The target is the Lpp-LpqN domain-containing protein.

Target sequence: MPTEEQLAYDLLRRTDYGRVATSMRALPFLAVARHVVVEGRILLRMHRGFGYHQACVGSVVAYGADNLSTETARDGQWTVQFVGMCETFTPTTRDLELFGPTPHYVDGDLFDPVYLRIDPQLAKVHTLTRAGDGASRALTPVGGPARCYSVSPSPP

Starting minibinder sequence: NKEPLLFIRATLITSLLVAQVLFFLEKAKKSDDDEKDDKKIKKELIDDLKDLIKETKEIAKKSDDEFKEVLEEQIENLEEYIKILEQ

Folding the sequences together gives this model.
Amino acid sequence: MPTEEQLAYDLLRRTDYGRVATSMRALPFLAVARHVVVEGRILLRMHRGFGYHQACVGSVVAYGADNLSTETARDGQWTVQFVGMCETFTPTTRDLELFGPTPHYVDGDLFDPVYLRIDPQLAKVHTLTRAGDGASRALTPVGGPARCYSVSPSPP
Amino acid sequence: NKEPLLFIRATLITSLLVAQVLFFLEKAKKSDDDEKDDKKIKKELIDDLKDLIKETKEIAKKSDDEFKEVLEEQIENLEEYIKILEQ
């Protein structure tokens, strides 16, 4: 039986691209990234020229992926979200091989990669399947709001 | 068709903001007595939660049932965190 965290990583590995949200004031802009999963870390590649990485470095971010654009989703539709600290890193040759080739141009400019790493502290999965009725999941998505998003116990 | 993108935005921003609230509450529980900074951060979190709730309600109105169900649960959770912060 996979944990929600294990399921989140398994789903993330099925995709190549996701979106980063940062903790800046005002509702954040979502930046697209190429990701790979290595040893419980999420590695990202972004185009430096857009400057979105500057808001992520040294901050807590959310990273998410989904299959919502897939018309023939095998196990139904899902989203996955991770929250953790984001830092730059220098990719190894192996990391670069996992990322695969870069585009040559982005919006007419040469692609200039920047690499970020997220160490997830929280993970969340939403499933959107209509398979079956109320027996569709033991996964109460939050197990009550306190399970994934719990505060420390506070007296009433 | 922009409905799935709006749903993705709402769920991702909710995860980030809820994590920020949880980190704030954990810090405040440990008796850090920087009350003025905590009050400012709390106000900012409440404002952000209210903005997210407003946006999420607009998205839920436009969403198919399975998306709407998740978004409405998120709204209820966000409203609960506002109540906790306002205590």
């Amino acid at each position: 039986m996979p944990t929600e965290e294990q399921l989140a990583y398994d789903l993330l590995r099925r995709t190549d691209y996701g979106r980063v949200a940062t903790s800046m004031r005002a509702l954040p802009f979502l930046a697209v990234a190429r990701h790979v999963v290595v040893e419980g870390r999420i590695l990202l590649r972004m185009h430096r020229g857009f400057g979105y990485h500057q808001a992520c470095v040294g901050s807590v971010v959310a990273y998410g992926a989904d299959n919502l654009s897939t018309e023939t989703a095998r196990d139904g539709q899902w989203t996955v979200q991770f929250v953790g600290m984001c830092e730059t890193f220098t990719p190894t040759t192996r990391d670069l091989e996992l990322f695969g080739p870069t585009p040559h141009y982005v919006d007419g400019d040469l692609f200039d990669p920047v690499y970020l790493r997220i160490d997830p502290q929280l993970a969340k999965v939403h499933t959107l399947t209509r398979a079956g009725d109320g027996a569709s999941r033991a996964l109460t998505p939050v197990g009550g709001p306190a399970r994934c998003y719990s505060v420390s116990p506070s007296p009433p | 068709n922009k409905e799935p993108l709006l749903f993705i935005r709402a769920t991702l921003i909710t995860s980030l903001l809820v994590a920020q609230v949880l980190f704030f509450l954990e810090k405040a529980k440990k008796s850090d007595d920087d009350e003025k900074d905590d009050k400012k951060i709390k106000k900012e979190l409440i404002d952000d939660l209210k903005d997210l709730i407003k946006e999420t309600k607009e998205i839920a109105k436009k969403s198919d049932d399975e998306f709407k169900e998740v978004l409405e649960e998120q709204i209820e959770n966000l409203e609960e965190y506002i109540k906790i912060l306002e205590q």

Nothing here is measured: the structures and the outcomes alike are computed predictions.

Which way does predicted affinity move with the binder replacements Ile8Leu/Thr11Ser?

Sharply downward, so the starting design remains the template, the best design so far on which each step builds. In the binder's first helix, Ile8 lies against target Arg19, Asp66 and Leu68, and Thr11 against target His126. The variant cannot be placed reliably. Both replacements remove a branch near the backbone, which may matter for fit, but their effects cannot be separated.

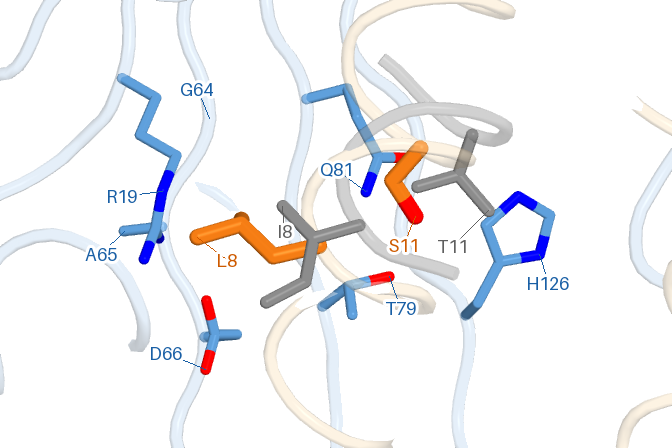
Ile8Leu/Thr11Ser, with old side chains gray, new ones orange and target residues, including Arg19, Asp66 and His126, blue. The close-ups each come from a single predicted structure, whose polar contacts are dashed; the text counts only contacts that most of the models share.

True or false: relative to the template, Asp47Glu/Asn77Leu is predicted to favor binding?

False; it is predicted to disfavor binding strongly. Binder Asp47, in the second helix, only grazes target Arg25, and binder Asn77, in the third, has no stable partner. These sparse contacts do not explain why the variant lacks a dependable binding position.

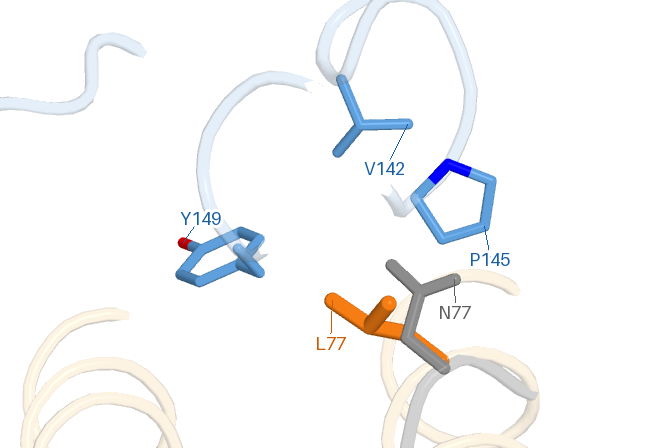
Asn77Leu with target Val142, Pro145 and Tyr149.

Does Leu12Val/Glu73Met bring a gain in predicted affinity?

No, a large loss, with no convincing arrangement of the complex. Binder Leu12, in the first helix, nestles among target Arg19, Ala21, Ala62, Tyr63 and Gln81, whereas Glu73 in the third helix makes no lasting contact. Valine may be too short to fill that site.

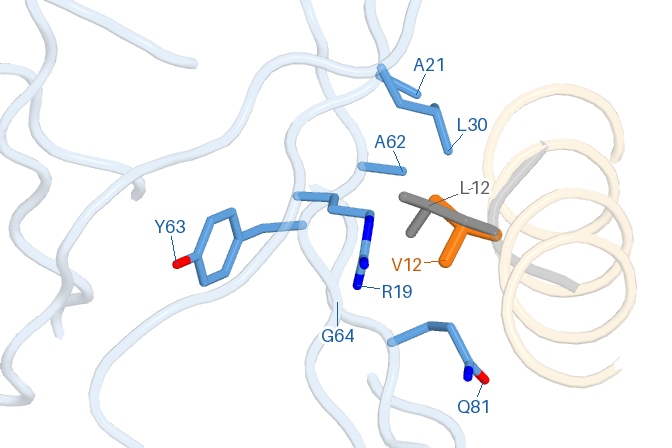
Leu12Val with target Arg19, Ala21, Ala62, Tyr63 and Gln81.

With Ile13Arg/Glu26Ala, is modelled binding tightened or loosened?

Greatly loosened, and the binder's placement becomes uncertain. Both positions are in its first helix, where Ile13 rests on target Pro28 and Glu26 has no regular partner. A long, charged arginine plausibly suits this nonpolar contact poorly, although the alanine could contribute too.

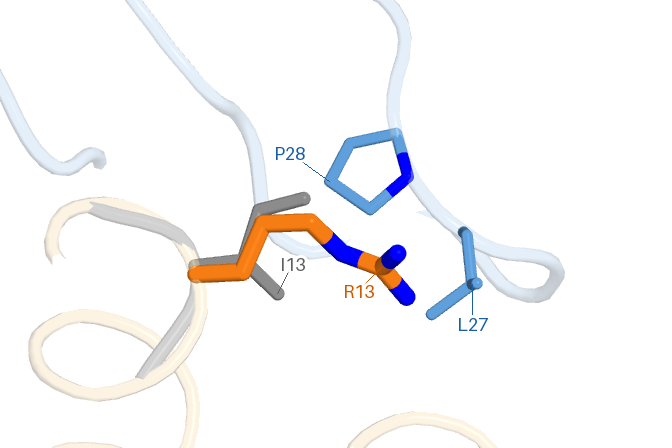
Ile13Arg with target Leu27 and Pro28.

In which direction does Arg9Glu/Gln74Asp move predicted affinity?

Upward, and this variant becomes the template. In the first helix, binder Arg9 hydrogen-bonds to the backbone of target Pro28 and touches Leu30. Glu9 gives up that bond but meets target Leu27 as well as Leu30. Position 74, in the third helix, only brushes target His126 before and after. Elsewhere, binder Ile13, Leu16 and Phe23 gain contacts with target Leu27, Ser23 and Gln121, respectively. The first helix may be seating better, though neither replacement can take sole credit.

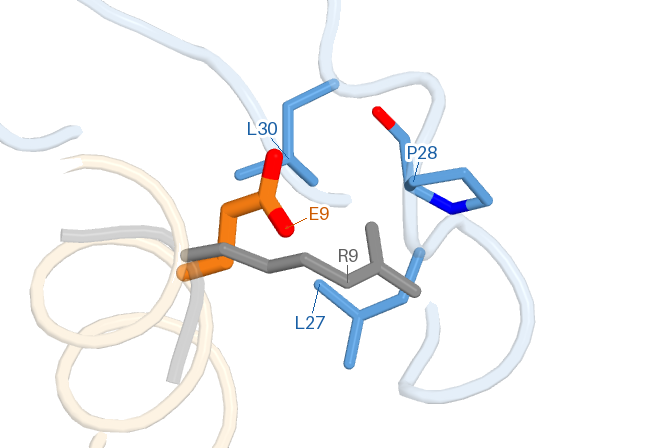
Arg9Glu with target Leu27, Pro28 and Leu30.

True or false: Phe23Tyr/Glu80Asp is expected to favor binding over the template?

False; expected binding is much weaker. Binder Phe23, in the first helix, sits against target Val60, Gln121 and Leu122, and Glu80, in the third, against target Pro153. Neither new residue holds a contact. The binder shifts, and its Thr11 trades target His126 for a hydrogen bond to Gln81. Tyrosine's hydroxyl may be unwelcome in a largely nonpolar patch, and aspartate may lack reach.

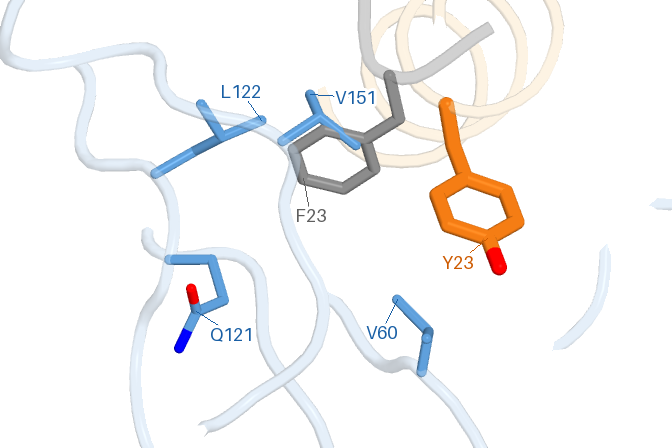
Phe23Tyr with target Val60, Gln121 and Leu122.

Is Phe7Glu/Ile13Leu a predicted gain in affinity?

No, predicted affinity falls steeply. In the first helix, binder Phe7 covers target Leu68, Thr79 and Leu128, all of which Glu7 abandons. Binder Leu13 keeps isoleucine's contact with target Met24 and exchanges Leu27 for Pro28 and Leu30. The binder moves, and a new salt bridge from its Glu9 to target Arg19 does not compensate. Swapping an aromatic ring for a charge beside two leucines is the likelier cause.

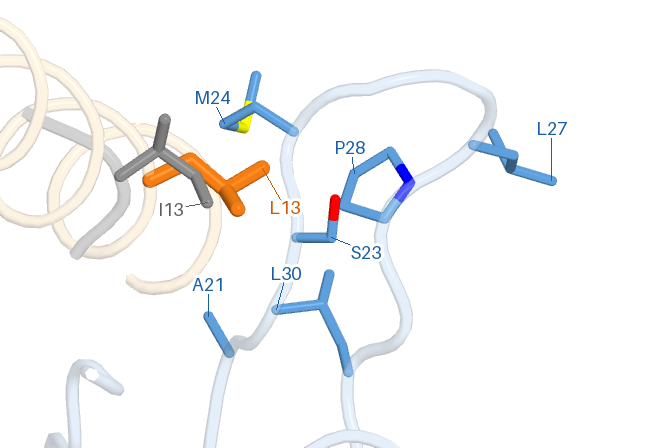
Ile13Leu with target Met24, Leu27, Pro28 and Leu30.

Does Leu12Ala/Asp74Glu tighten or loosen computed binding?

It loosens it severely, leaving no trustworthy docking position. Binder Asp74 scarcely reaches target His126, so suspicion falls on Leu12, seated around target Ala21, Ala62 and Tyr63. Alanine, like valine earlier, probably leaves that space underfilled, though neither is tested alone.

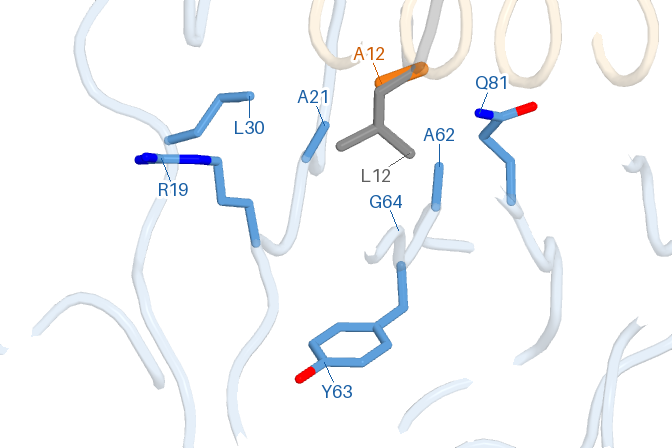
Leu12Ala with target Arg19, Ala21, Ala62, Tyr63 and Gln81.

Where does predicted affinity go with Ile8Ser/Tyr81Phe?

Downward. Binder Ile8 leans on target Asp66 and Leu68, while Ser8 instead hydrogen-bonds to target Arg19 and Asp66. In the third helix, Phe81 loses the tyrosine's contact with target Pro153. The binder repositions, gaining further polar links while its Ile13 leaves target Met24 and Leu27. The new bonds, which compete with water, apparently do not repay the lost packing.

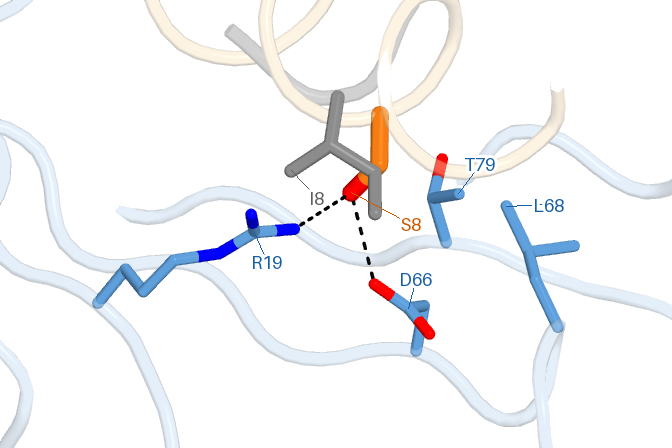
Ile8Ser with target Arg19, Asp66 and Leu68.

True or false: Leu5Glu/Asn77Phe improves predicted binding?

False; it is predicted to be far weaker, with no well-defined complex. Binder Leu5, in the first helix, skims target Arg19. In this template, binder Asn77 touches target Val151 and Ser152 and hydrogen-bonds to the latter's backbone. Both leucine and phenylalanine at 77 now accompany large losses, hinting that hydrophobic bulk is unsuitable there, but each comes with a second replacement.

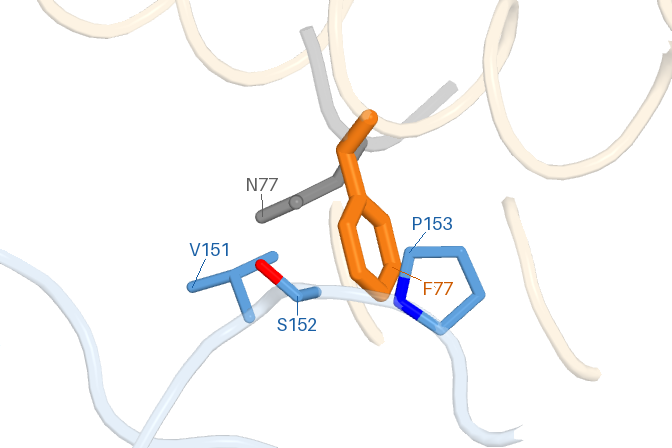
Asn77Phe with target Val151, Ser152 and Pro153.

Does computed affinity gain from Phe7Met/Leu16Asn?

No, it drops heavily, and the binder finds no reliable seat. Its Leu16, in the first helix, spans target Ala21, Thr22, Ser23, Val60, Val61 and Ala62. Burying a polar amide on this mostly nonpolar surface is probably costly, and methionine may not match binder Phe7's broad ring against target Leu68 and Leu128.

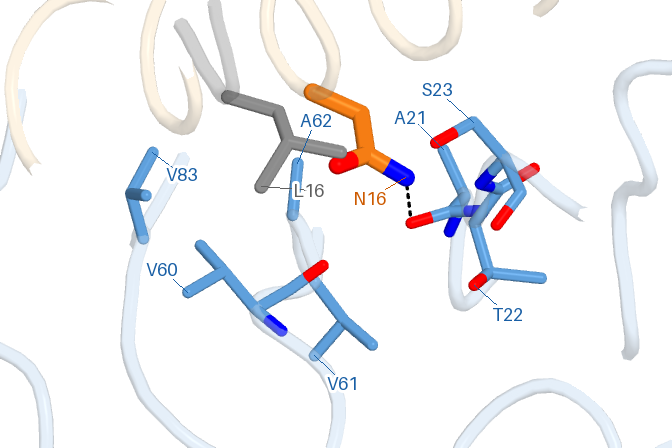
Leu16Asn with target Ala21, Thr22, Val60 and Ala62.

With Ile8Leu/Ser15Arg, is predicted binding tighter or looser?

Far looser, with the binding geometry left in doubt. Binder Ser15, in the first helix, fits against target Gln81, where arginine may be too large. However, Ile8Leu, beside target Asp66 and Leu68, also features in the first step's loss and could be responsible.

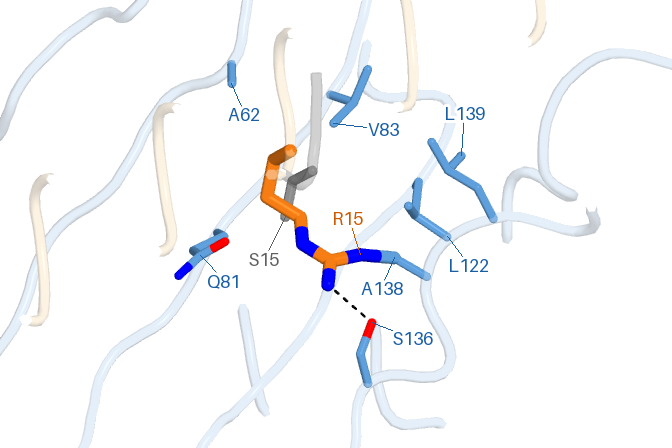
Ser15Arg with target Ala62, Gln81, Val83 and Leu122.

Which way does Asp48Ser/Asn77Ser move modelled affinity?

Hardly anywhere, and the template is kept. In the second helix, binder Asp48 touches target Met24 and forms a salt bridge with Arg25, whereas Ser48 merely grazes Met24. Binder Ser77 loses asparagine's contacts with target Val151 and Ser152, hydrogen bond included. These interactions seem dispensable, unless the two replacements offset each other.

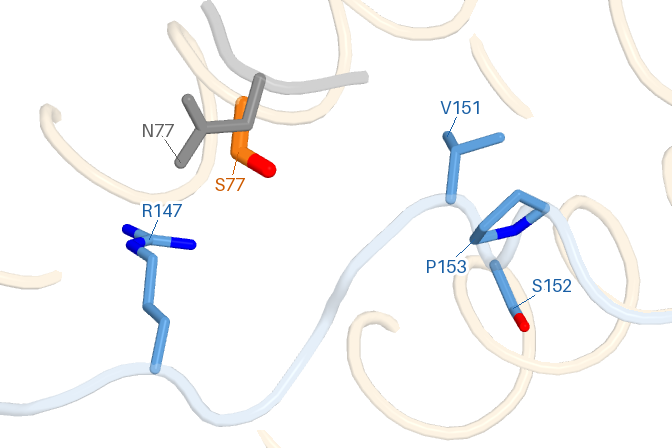
Asn77Ser with target Val151, Ser152 and Pro153.

True or false: relative to the template, Ala10Leu/Glu44Asp is predicted to favor binding?

True, and both replacements enter the template. Neither binder position, 10 in the first helix or 44 in the second, contacts the target consistently before or after. The binder shifts, its Ile13 leaving target Leu27 and its Asn77 leaving target Val151, so the contacts do not explain the gain. Leucine might improve packing between the binder's own helices, but that is conjecture.

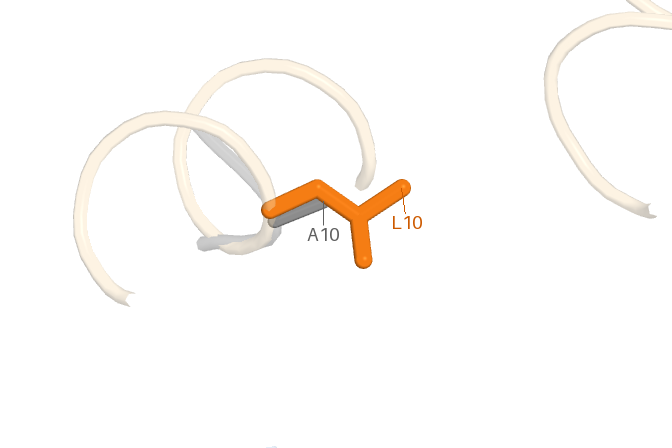
Ala10Leu, with no target residue near enough to draw.

Does Glu55Ile/Phe67Ile raise expected affinity?

No, it lowers it greatly, and no clear binding mode emerges. Binder Phe67, in the third helix, rests against target Leu128, while Glu55, in the second, has no persistent target partner. Isoleucine may lack the ring's reach, or either replacement may disturb the binder's fold.

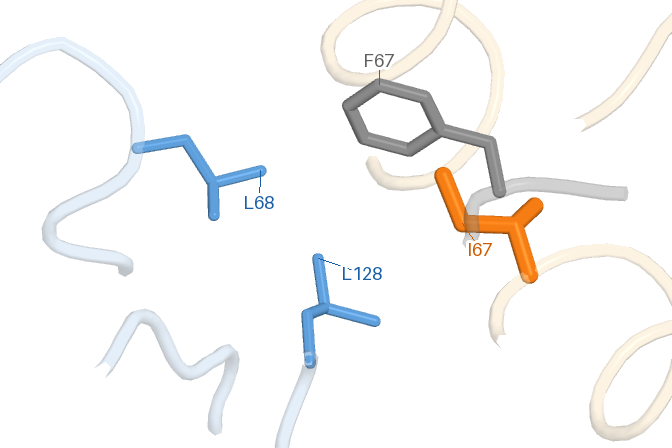
Phe67Ile with target Leu68 and Leu128.

With Ser15Ala/Leu52Thr, is computed binding tightened or loosened?

Loosened, by the look of it. Binder Ala15 meets target Gln81 just as serine does, and position 52, in the second helix, makes no sustained target contact either way. The contacts offer no explanation; threonine might simply support the helix less well than leucine.

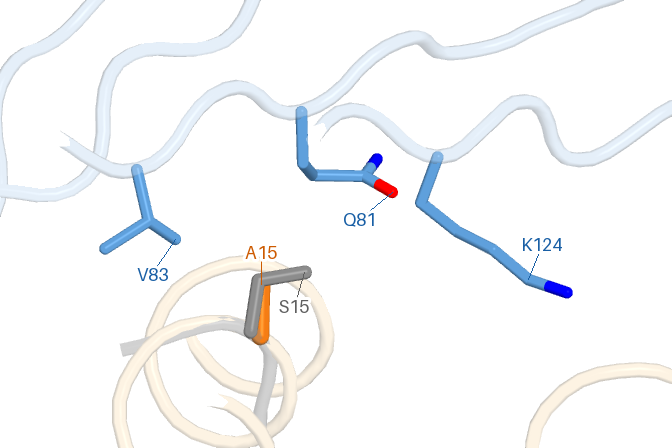
Ser15Ala with target Gln81, Val83 and Lys124.

In which direction does predicted affinity move with Ile13Val/Asp48Trp?

Far downward, with no credible placement. Binder Ile13 touches target Met24, and binder Asp48 pairs with target Arg25. That salt bridge is lost at little apparent cost in the step containing Asp48Ser, so tryptophan's bulk or valine's shorter reach is the more plausible cause.

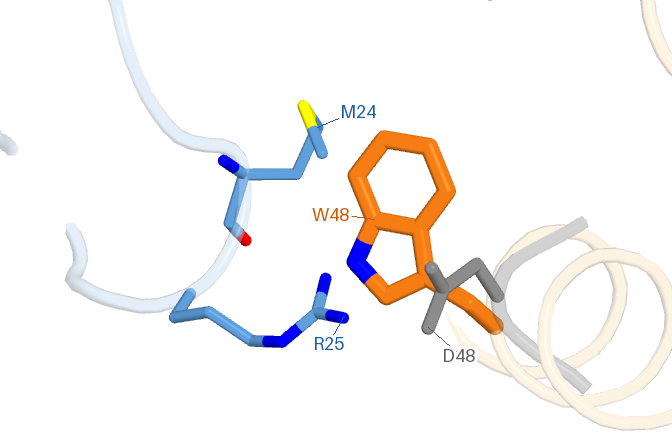
Asp48Trp with target Met24 and Arg25.

True or false: Leu16Ile/Glu73Leu is expected to strengthen binding?

False; expected binding weakens greatly, and the binder's position is unresolved. Its Leu16 fits across target Ala21 to Ser23 and Val60 to Ala62, where isoleucine's different branching may fit poorly. Binder Glu73 has no firm target contact, yet both steps that make it hydrophobic fare badly, so it cannot be excluded.

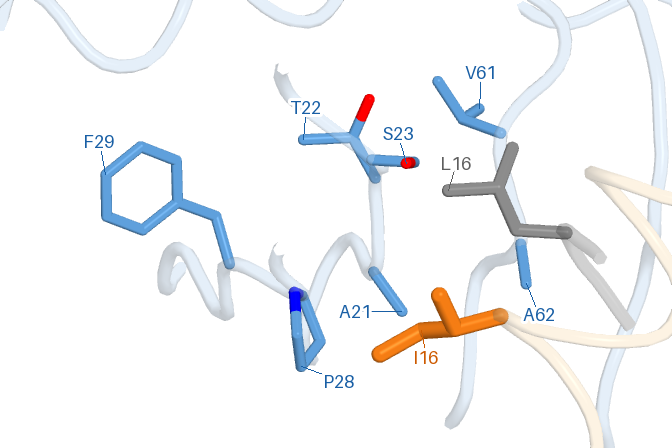
Leu16Ile with target Ala21, Thr22, Ser23, Val61 and Ala62.

Which design is best overall?

The one carrying Arg9Glu/Ala10Leu/Glu44Asp/Gln74Asp, predicted to bind far better than the start, with a confidently modelled interface.

Final sequence: NKEPLLFIELTLITSLLVAQVLFFLEKAKKSDDDEKDDKKIKKDLIDDLKDLIKETKEIAKKSDDEFKEVLEEDIENLEEYIKILEQ

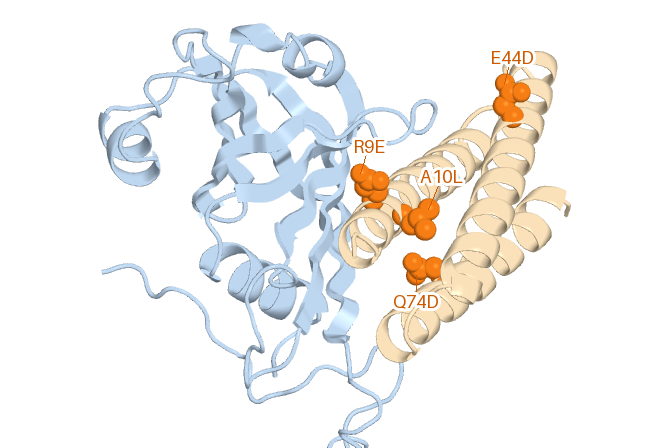
The final complex, with the target pale blue, the binder pale orange and side chains that differ from the start as orange spheres.

What does this target want from a binder?

The predictions favor a largely hydrophobic first helix laid across the target's strands and adjoining loops. It carries aromatic Phe7 against target Leu68 and Leu128, Leu12 and Leu16 around target Ala21 and Ala62, and Phe23 against target Val60. Branched, nonpolar Ile8 and Ile13 meet target Leu68 and Met24, respectively, and small Thr11 and Ser15 meet target His126 and Gln81. From the third helix, Phe67 adds a ring against target Leu128.

The predicted gains come from outside this core, with binder Glu9 alongside Asp74, and Leu10 alongside Asp44. Because replacements come in pairs, each single-position preference is an inference. Taken together, the predictions argue against shrinking or reshaping the central leucines, making the nonpolar contacts polar or charged, adding large side chains at binder positions 15, 48 or 77, and trading close packing for extra hydrogen bonds or salt bridges.